Fitting a nanobody to a peptidylprolyl isomerase

How can a protein loop fill a greasy pocket while satisfying the polar groups in and around it? The target here, a peptidylprolyl isomerase, presents an aromatic cavity bordered by charged side chains and a proline-rich loop, so shape, charge and hydrogen bonding all come into play.

Target sequence: KSPMIGDRVYVHYTGRLLNGKKFDSSLDRKEPFVFNVGKGQVIKAWDIGVCSMLKGEVCLMLCKPEYAYGSSGSPPKVPPNATLVFEKMVGL

Starting nanobody: QVKLEESGGGLVQAGGSLRLSCAASGRSFGIYDMGWFRQTPGKERELVAAIGWGGDTTHYADSVKGRFTISRDNAKSTVYLQMNSLKPEDTAVYYCAAQQLPARYAYWGPGTQVTVSS

Predicted starting complex, target first:
């Protein structure tokens, strides 16, 4: 069953730049990231991509800058114009 | 989930120094990336400095490099901005903000005024 717009979702993820460098991980924080789908709380790629995932599914999501942090990036961890790769698992 | 409050602003002569503090309450401070932004009337808010939740990764705007230092003390749930060699151009309202990637900066303090006189 896939999340619907407005659903509160719990996601474990690891995010990497194209060069393979990890910029963040919920596992390093030892708690899942929580947000409401389709509400602009996260980058566009996440609002779009999480709706296509099944509960318990692990997926690799490649996010072009237009669907991520764009030309501004999110310093210091995400540089301008960065394509991001997320490995994600949607939980309950 | 986190509430932020800045302090340490005020009036200072050019060439002087100020240290801004941002106290956090609520959920664990140590899981948030933190940033200092500033805004002058009629202009968009600009990022001045940022520090990762691990404390060892920082970023500075070109206009403040070498003069400003961001730091954090996770035990006190506080982030600091040490501002040295201040210029009239640094006059602005300074905001502390918090982010967890892949979110954007979602939690903001009310701001503190810094005025640098020539």
């Amino acid at each position: 069953k896939s999340p619907m717009i407005g659903d509160r979702v719990y996601v474990h993820y690891t995010g990497r730049l194209l060069n393979g460098k990890k910029f963040d991980s919920s596992l390093d924080r030892k708690e899942p990231f929580v947000f409401n789908v389709g509400k602009g709380q996260v980058i566009k790629a996440w609002d779009i991509g999480v709706c296509s995932m099944l509960k318990g599914e692990v997926c690799l999501m490649l996010c072009k800058p237009e669907y991520a942090y764009g030309s501004s990036g999110s310093p210091p961890k995400v540089p301008p114009n960065a394509t991001l790769v997320f490995e994600k698992m949607v939980g309950l | 989930q986190v509430k932020l409050e800045e302090s340490g602003g005020g009036l200072v002569q050019a060439g002087g120094s100020l240290r801004l503090s941002c106290a956090a309450s609520g959920r664990s401070f140590g899981i948030y990336d933190m940033g200092w932004f500033r805004q002058t009337p009629g202009k968009e808010r600009e990022l001045v400095a940022a520090i990762g939740w691990g404390g060892d990764t920082t970023h500075y705007a070109d206009s403040v490099k070498g003069r400003f230092t961001i730091s954090r003390d996770n035990a006190k749930s506080t982030v600091y901005l040490q501002m040295n060699s201040l210029k009239p151009e640094d006059t602005a309202v300074y905001y502390c903000a918090a982010q967890q990637l892949p979110a954007r900066y979602a939690y903001w303090g009310p701001g503190t005024q810094v005025t640098v006189s020539s």

All structures and binding effects described here are computed, not measured. Numbering runs sequentially along each chain rather than by an antibody scheme. Target residues are marked as such, and all others belong to the binder, whose three recognition loops are CDR1, CDR2 and CDR3. Each trial makes one change to the reference, the best design so far.

Problem 1. What happens when I31M puts an unbranched methionine in CDR1?

Solution. Predicted affinity is about the same, so I31 stays. Both side chains rest against target R29. A salt bridge between binder R27 and target E31 disappears, with no evident net cost.

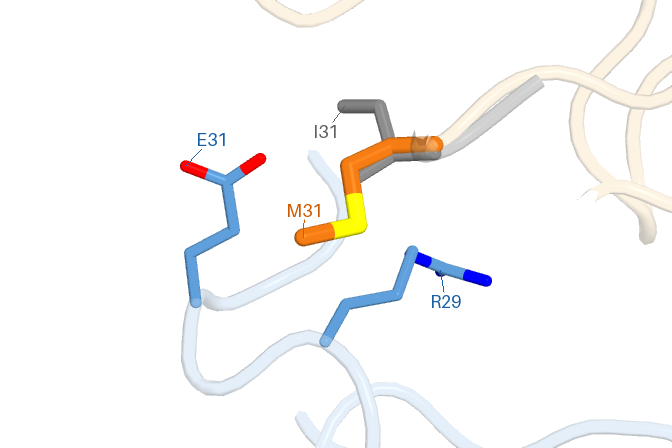
I31M beside target R29 and E31, with the old side chain gray, the new one orange and target residues blue. Dashes in these pictures mark polar contacts in a single prediction; the text goes by what most predictions agree on, which may be fewer bonds.

Problem 2. How does P102R, replacing a CDR3 proline with a long, charged side chain, fare?

Solution. Computed binding goes down sharply. P102 nestles among target Y13, F33, V42, I43, W46 and F86, while its backbone hydrogen-bonds to target I43 and Y69. The arginine variant cannot be placed reliably, plausibly because this hydrophobic pocket suits a compact, uncharged ring.

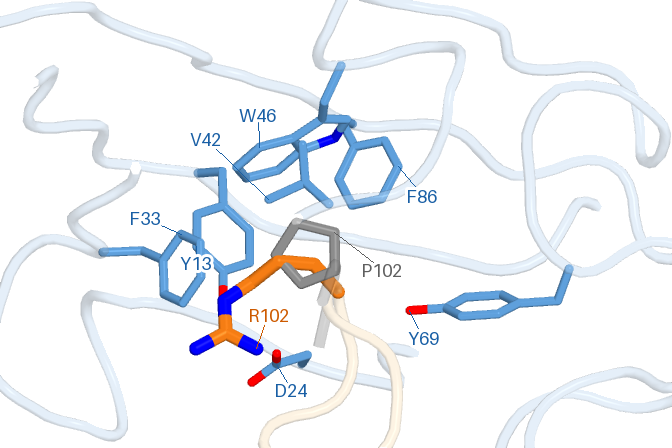
P102R among target Y13, F33, W46 and F86.

Problem 3. What does I31T, a smaller and more polar residue in CDR1, do?

Solution. Predicted affinity is higher, and T31 enters the reference. Threonine touches target R29 as isoleucine and methionine do, so the contacts do not explain the gain. A hydroxyl may simply suit this charged rim better.

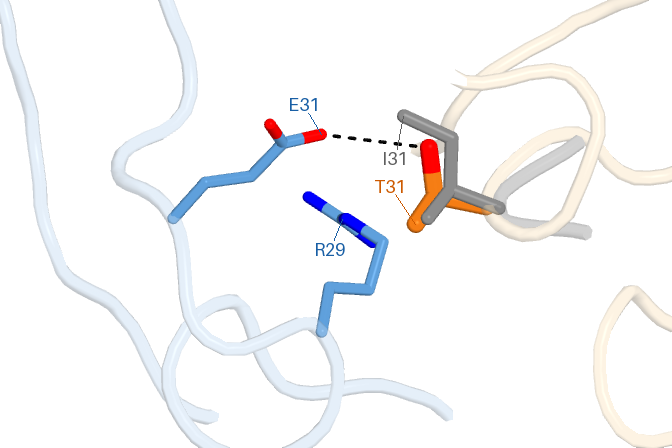
I31T near target R29 and E31.

Problem 4. What follows from A103Y, which adds a phenol ring to CDR3?

Solution. The variant is expected to be a much weaker binder. A103 lies against target F33 and hydrogen-bonds through its backbone to target Y69. With tyrosine, no dependable binding arrangement emerges, suggesting too little room beside the pocket.

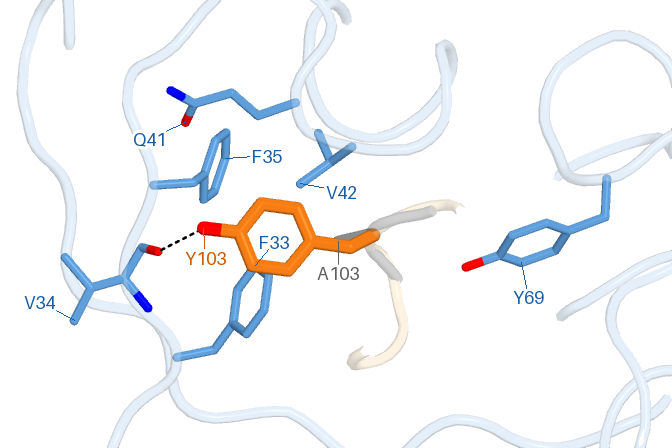
A103Y with target F33, Q41, V42 and Y69.

Problem 5. How does a positive charge in CDR3, through Q100K, affect the design?

Solution. Computed binding holds roughly steady, and Q100 is retained. Lysine keeps glutamine's contact with target F33, reaches target R29 and forms a salt bridge with target E31. The backbone of binder T31 also gains a hydrogen bond to target R29. The cost of taking polar groups out of water may offset these additions.

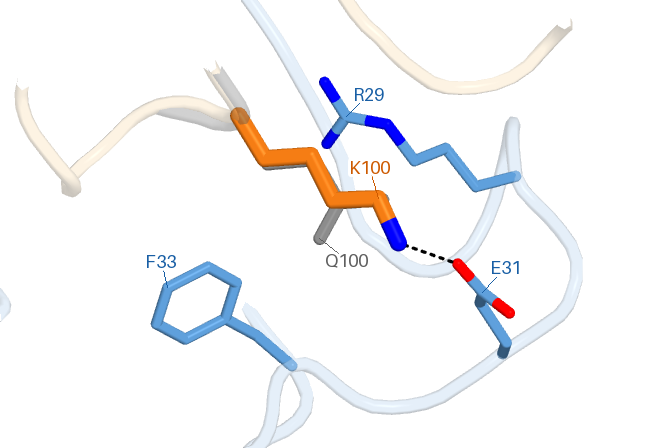
Q100K alongside target R29, E31 and F33.

Problem 6. What comes of Y105L, trading a CDR3 aromatic ring for an aliphatic side chain?

Solution. Predicted affinity is far lower. Y105 only grazes target P75, yet the leucine variant has no trustworthy placement. So faint a contact does not account for the loss; tyrosine might instead support the shape of CDR3.

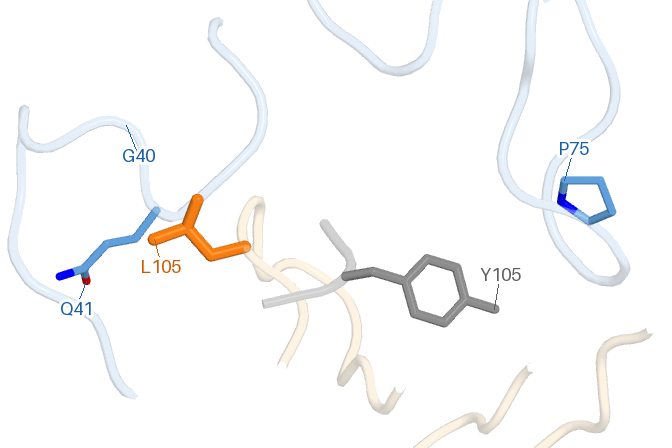
Y105L laid onto the earlier design's pose, near target G40, Q41 and P75.

Problem 7. Where does D33Y, exchanging a CDR1 acid for an aromatic residue, leave the design?

Solution. Computed binding goes down steeply. D33 sits near the like charge of target D24 but forms a salt bridge with target K77. Tyrosine leaves the complex uncertain. Losing the bridge and adding bulk probably outweigh any relief from repulsion.

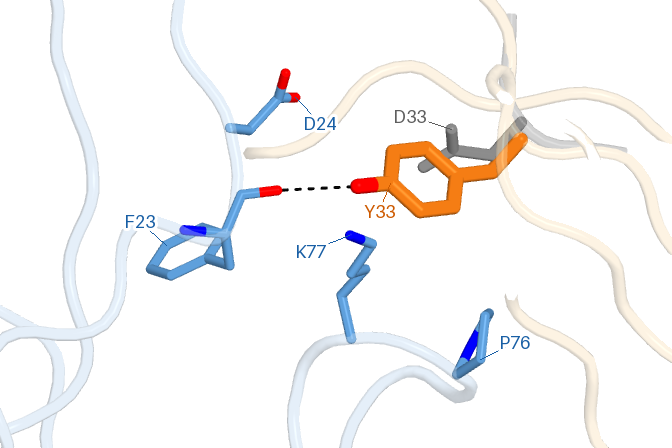
D33Y beside target F23, D24, P76 and K77.

Problem 8. How does P102I, offering a branched hydrocarbon in CDR3, compare?

Solution. A much weaker binder is expected. Proline's pocket contacts and backbone hydrogen bonds give way to a complex that cannot be modelled with confidence. Hydrophobicity alone seems insufficient, pointing to the ring's shape or its restraint on the backbone.

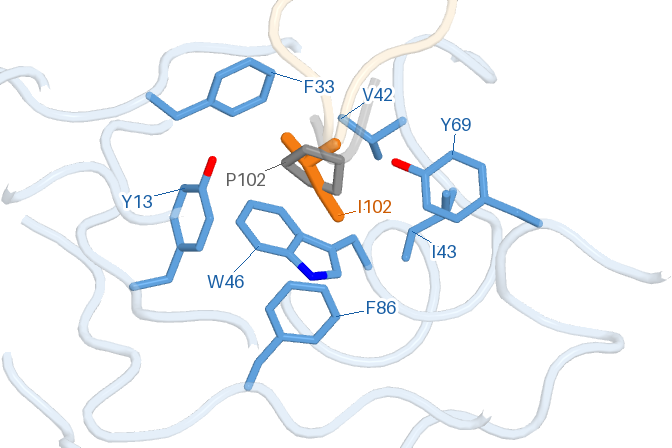
P102I among target Y13, F33, I43, W46 and F86.

Problem 9. What is the effect of A103F, which brings a nonpolar ring into CDR3?

Solution. Predicted affinity is much lower. Alanine fits against target F33 and Y69, whereas phenylalanine yields no convincing fit. Since tyrosine behaves similarly, bulk is a likelier cause than the hydroxyl.

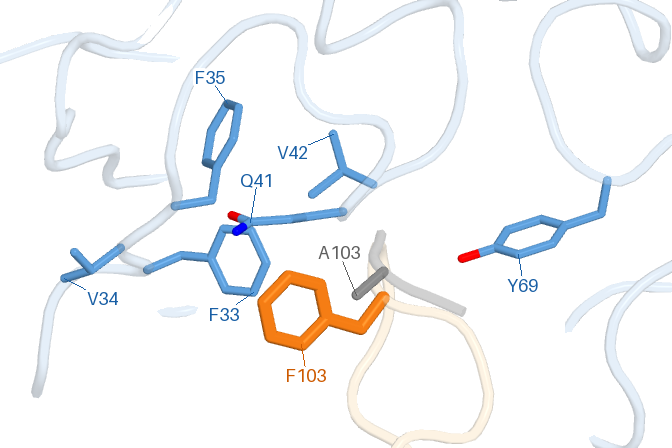
A103F with target F33, Q41, V42 and Y69.

Problem 10. What happens when A103G removes the methyl group at that position?

Solution. Computed binding goes up, and G103 joins T31 in the reference. Contact with target F33 is lost, but the backbone hydrogen bond to target Y69 survives. Binder R104 exchanges its hydrogen bond to the backbone of target A68 for a backbone-to-backbone bond with target Q41. Glycine may let the loop settle into a tight space, consistent with both aromatic results.

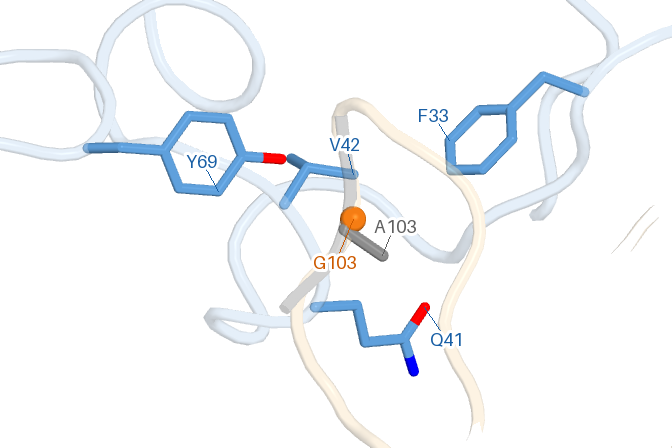
A103G near target F33, Q41, V42 and Y69.

Problem 11. How does Y105V, placing a short, branched residue in CDR3, turn out?

Solution. This design is expected to be a far weaker binder. Tyrosine's light touch on target P75 is gone and valine makes no consistent contact, although binder A50 now meets that proline. Again the contacts leave the loss unexplained, and a structural role for tyrosine would fit both replacements.

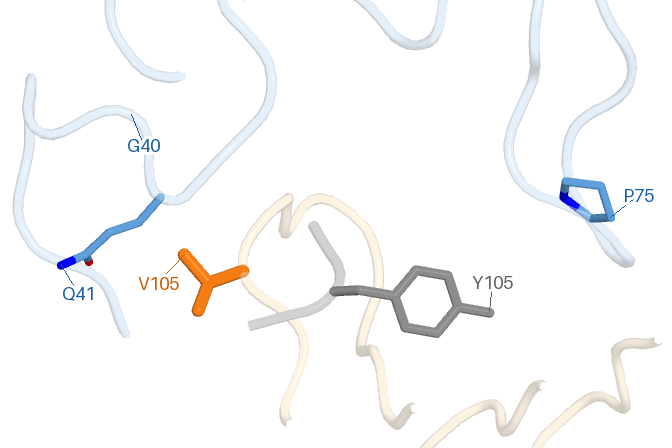
Y105V with target G40, Q41 and P75.

Problem 12. What results from W53Q, swapping an indole for an amide in CDR2?

Solution. Predicted affinity is lower by a wide margin. W53 hydrogen-bonds to target D24 and lies against target D28 and R29. Glutamine merely brushes target D24, R29 and K77. It can donate hydrogen bonds, but apparently lacks the breadth and geometry to stand in for indole.

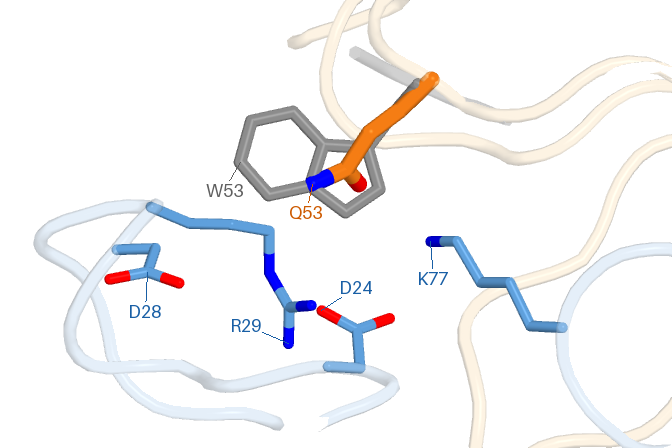
W53Q beside target D24, D28, R29 and K77.

Problem 13. And what of W53F, which supplies a different aromatic ring there?

Solution. Computed binding goes down heavily. Phenylalanine cannot donate the hydrogen bond to target D24 and only skims this patch. A new contact between binder R104 and target I43 does not compensate. Together, the two replacements suggest that tryptophan's broad surface and ring NH work in combination.

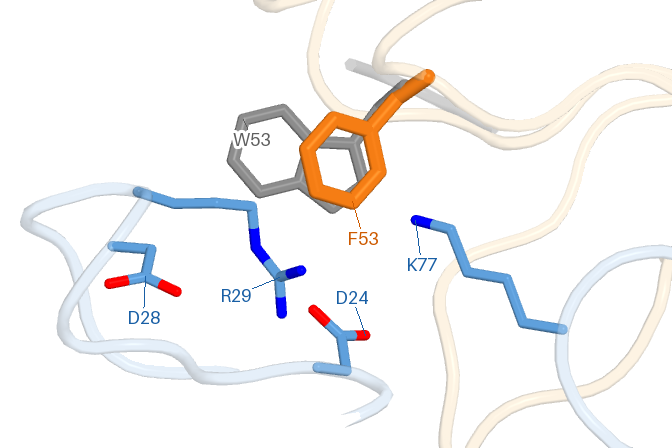
W53F beside target D24, D28, R29 and K77.

Problem 14. What does G52S, adding a small polar side chain to CDR2, bring?

Solution. Predicted affinity is essentially unchanged, so the reference keeps G52. Both residues make only glancing contact with target P76 and K77. Serine seems to fit without finding a useful partner.

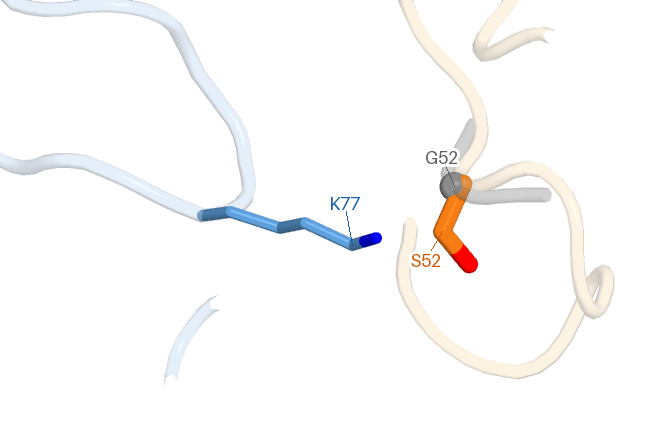
G52S near target K77.

Problem 15. How does the design respond to P102G, which makes CDR3 more flexible?

Solution. It is expected to be a much weaker binder. Glycine has no ring to set against target Y13, W46 and their neighbours, and the variant's position is unreliable. With arginine and isoleucine also disfavored, proline probably offers both a matching shape and a preorganized backbone.

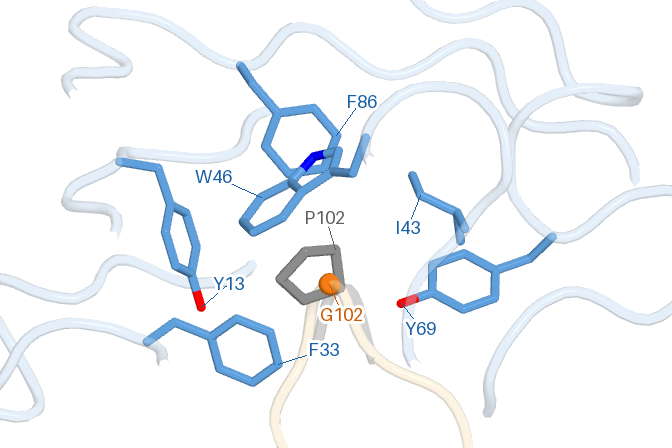
P102G among target Y13, F33, I43, W46 and F86.

Problem 16. What follows when Q100G removes a polar CDR3 side chain?

Solution. Computed binding goes down greatly. In the current reference, Q100 leans on target R29 and F33; with glycine, no credible complex emerges. Because lysine is tolerated, a long side chain may matter more than the amide, either for covering this surface or for steadying the loop.

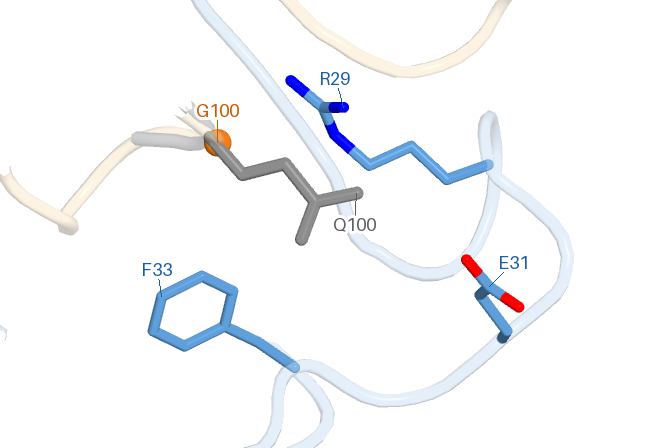
Q100G alongside target R29, E31 and F33.

Problem 17. What does L101Y, introducing a ring and a hydroxyl into CDR3, do?

Solution. Predicted affinity is higher, and Y101 is carried forward. Tyrosine preserves leucine's backbone hydrogen bond to target Y13 and its contacts with target F23, Y69 and K77. It adds contacts with target D24, S74 and V78, plus hydrogen bonds to the backbones of target S74 and K77. Elsewhere, binder A50 meets target P75 and P76, binder D33 shifts its packing from target K77 to target P76, and binder R104 loses its bond to target Q41. The gain plausibly comes from a ring that fills space while its hydroxyl satisfies backbone groups.

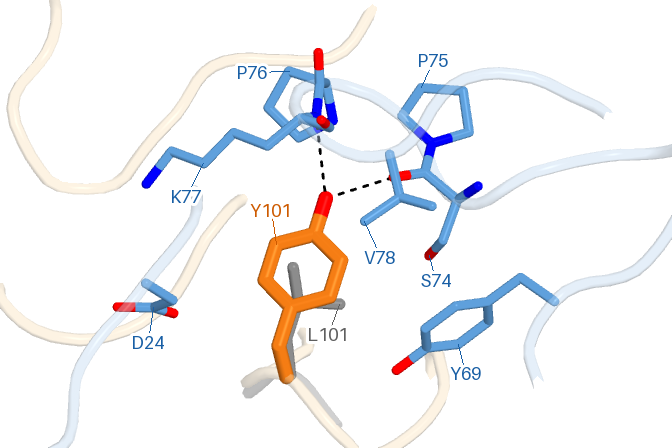
L101Y with target D24, Y69, S74, K77 and V78.

The best design overall combines I31T, A103G and L101Y. Its predicted affinity is far higher than the starting nanobody's, and its interface is modelled with confidence.

Final sequence: QVKLEESGGGLVQAGGSLRLSCAASGRSFGTYDMGWFRQTPGKERELVAAIGWGGDTTHYADSVKGRFTISRDNAKSTVYLQMNSLKPEDTAVYYCAAQQYPGRYAYWGPGTQVTVSS

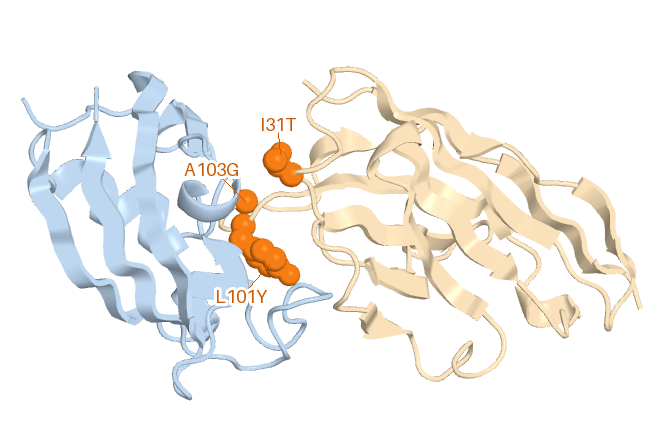
The final complex, with the target pale blue, the binder pale orange and side chains that differ from the start as orange spheres.

For this target, the predictions favor an interface centred on CDR3: proline at 102 in the aromatic pocket, tyrosine at 101 reaching the target's proline-rich loop, and glycine at 103, all three hydrogen-bonding through their backbones. Position 100 does best with a long side chain such as glutamine or lysine. Around the rim, they favor tryptophan at 53 against target D24, aspartate at 33 paired with target K77, and a small polar threonine at 31. Binder L47, A50, T57 and H59 cover the target's loop prolines, though alternatives there are untested. Tyrosine is preferred at 105, and in the final design it hydrogen-bonds to the backbone of target P75. The predictions argue against replacing P102, W53 or Y105, putting aromatic bulk at 33 or 103, and stripping the side chain from 100.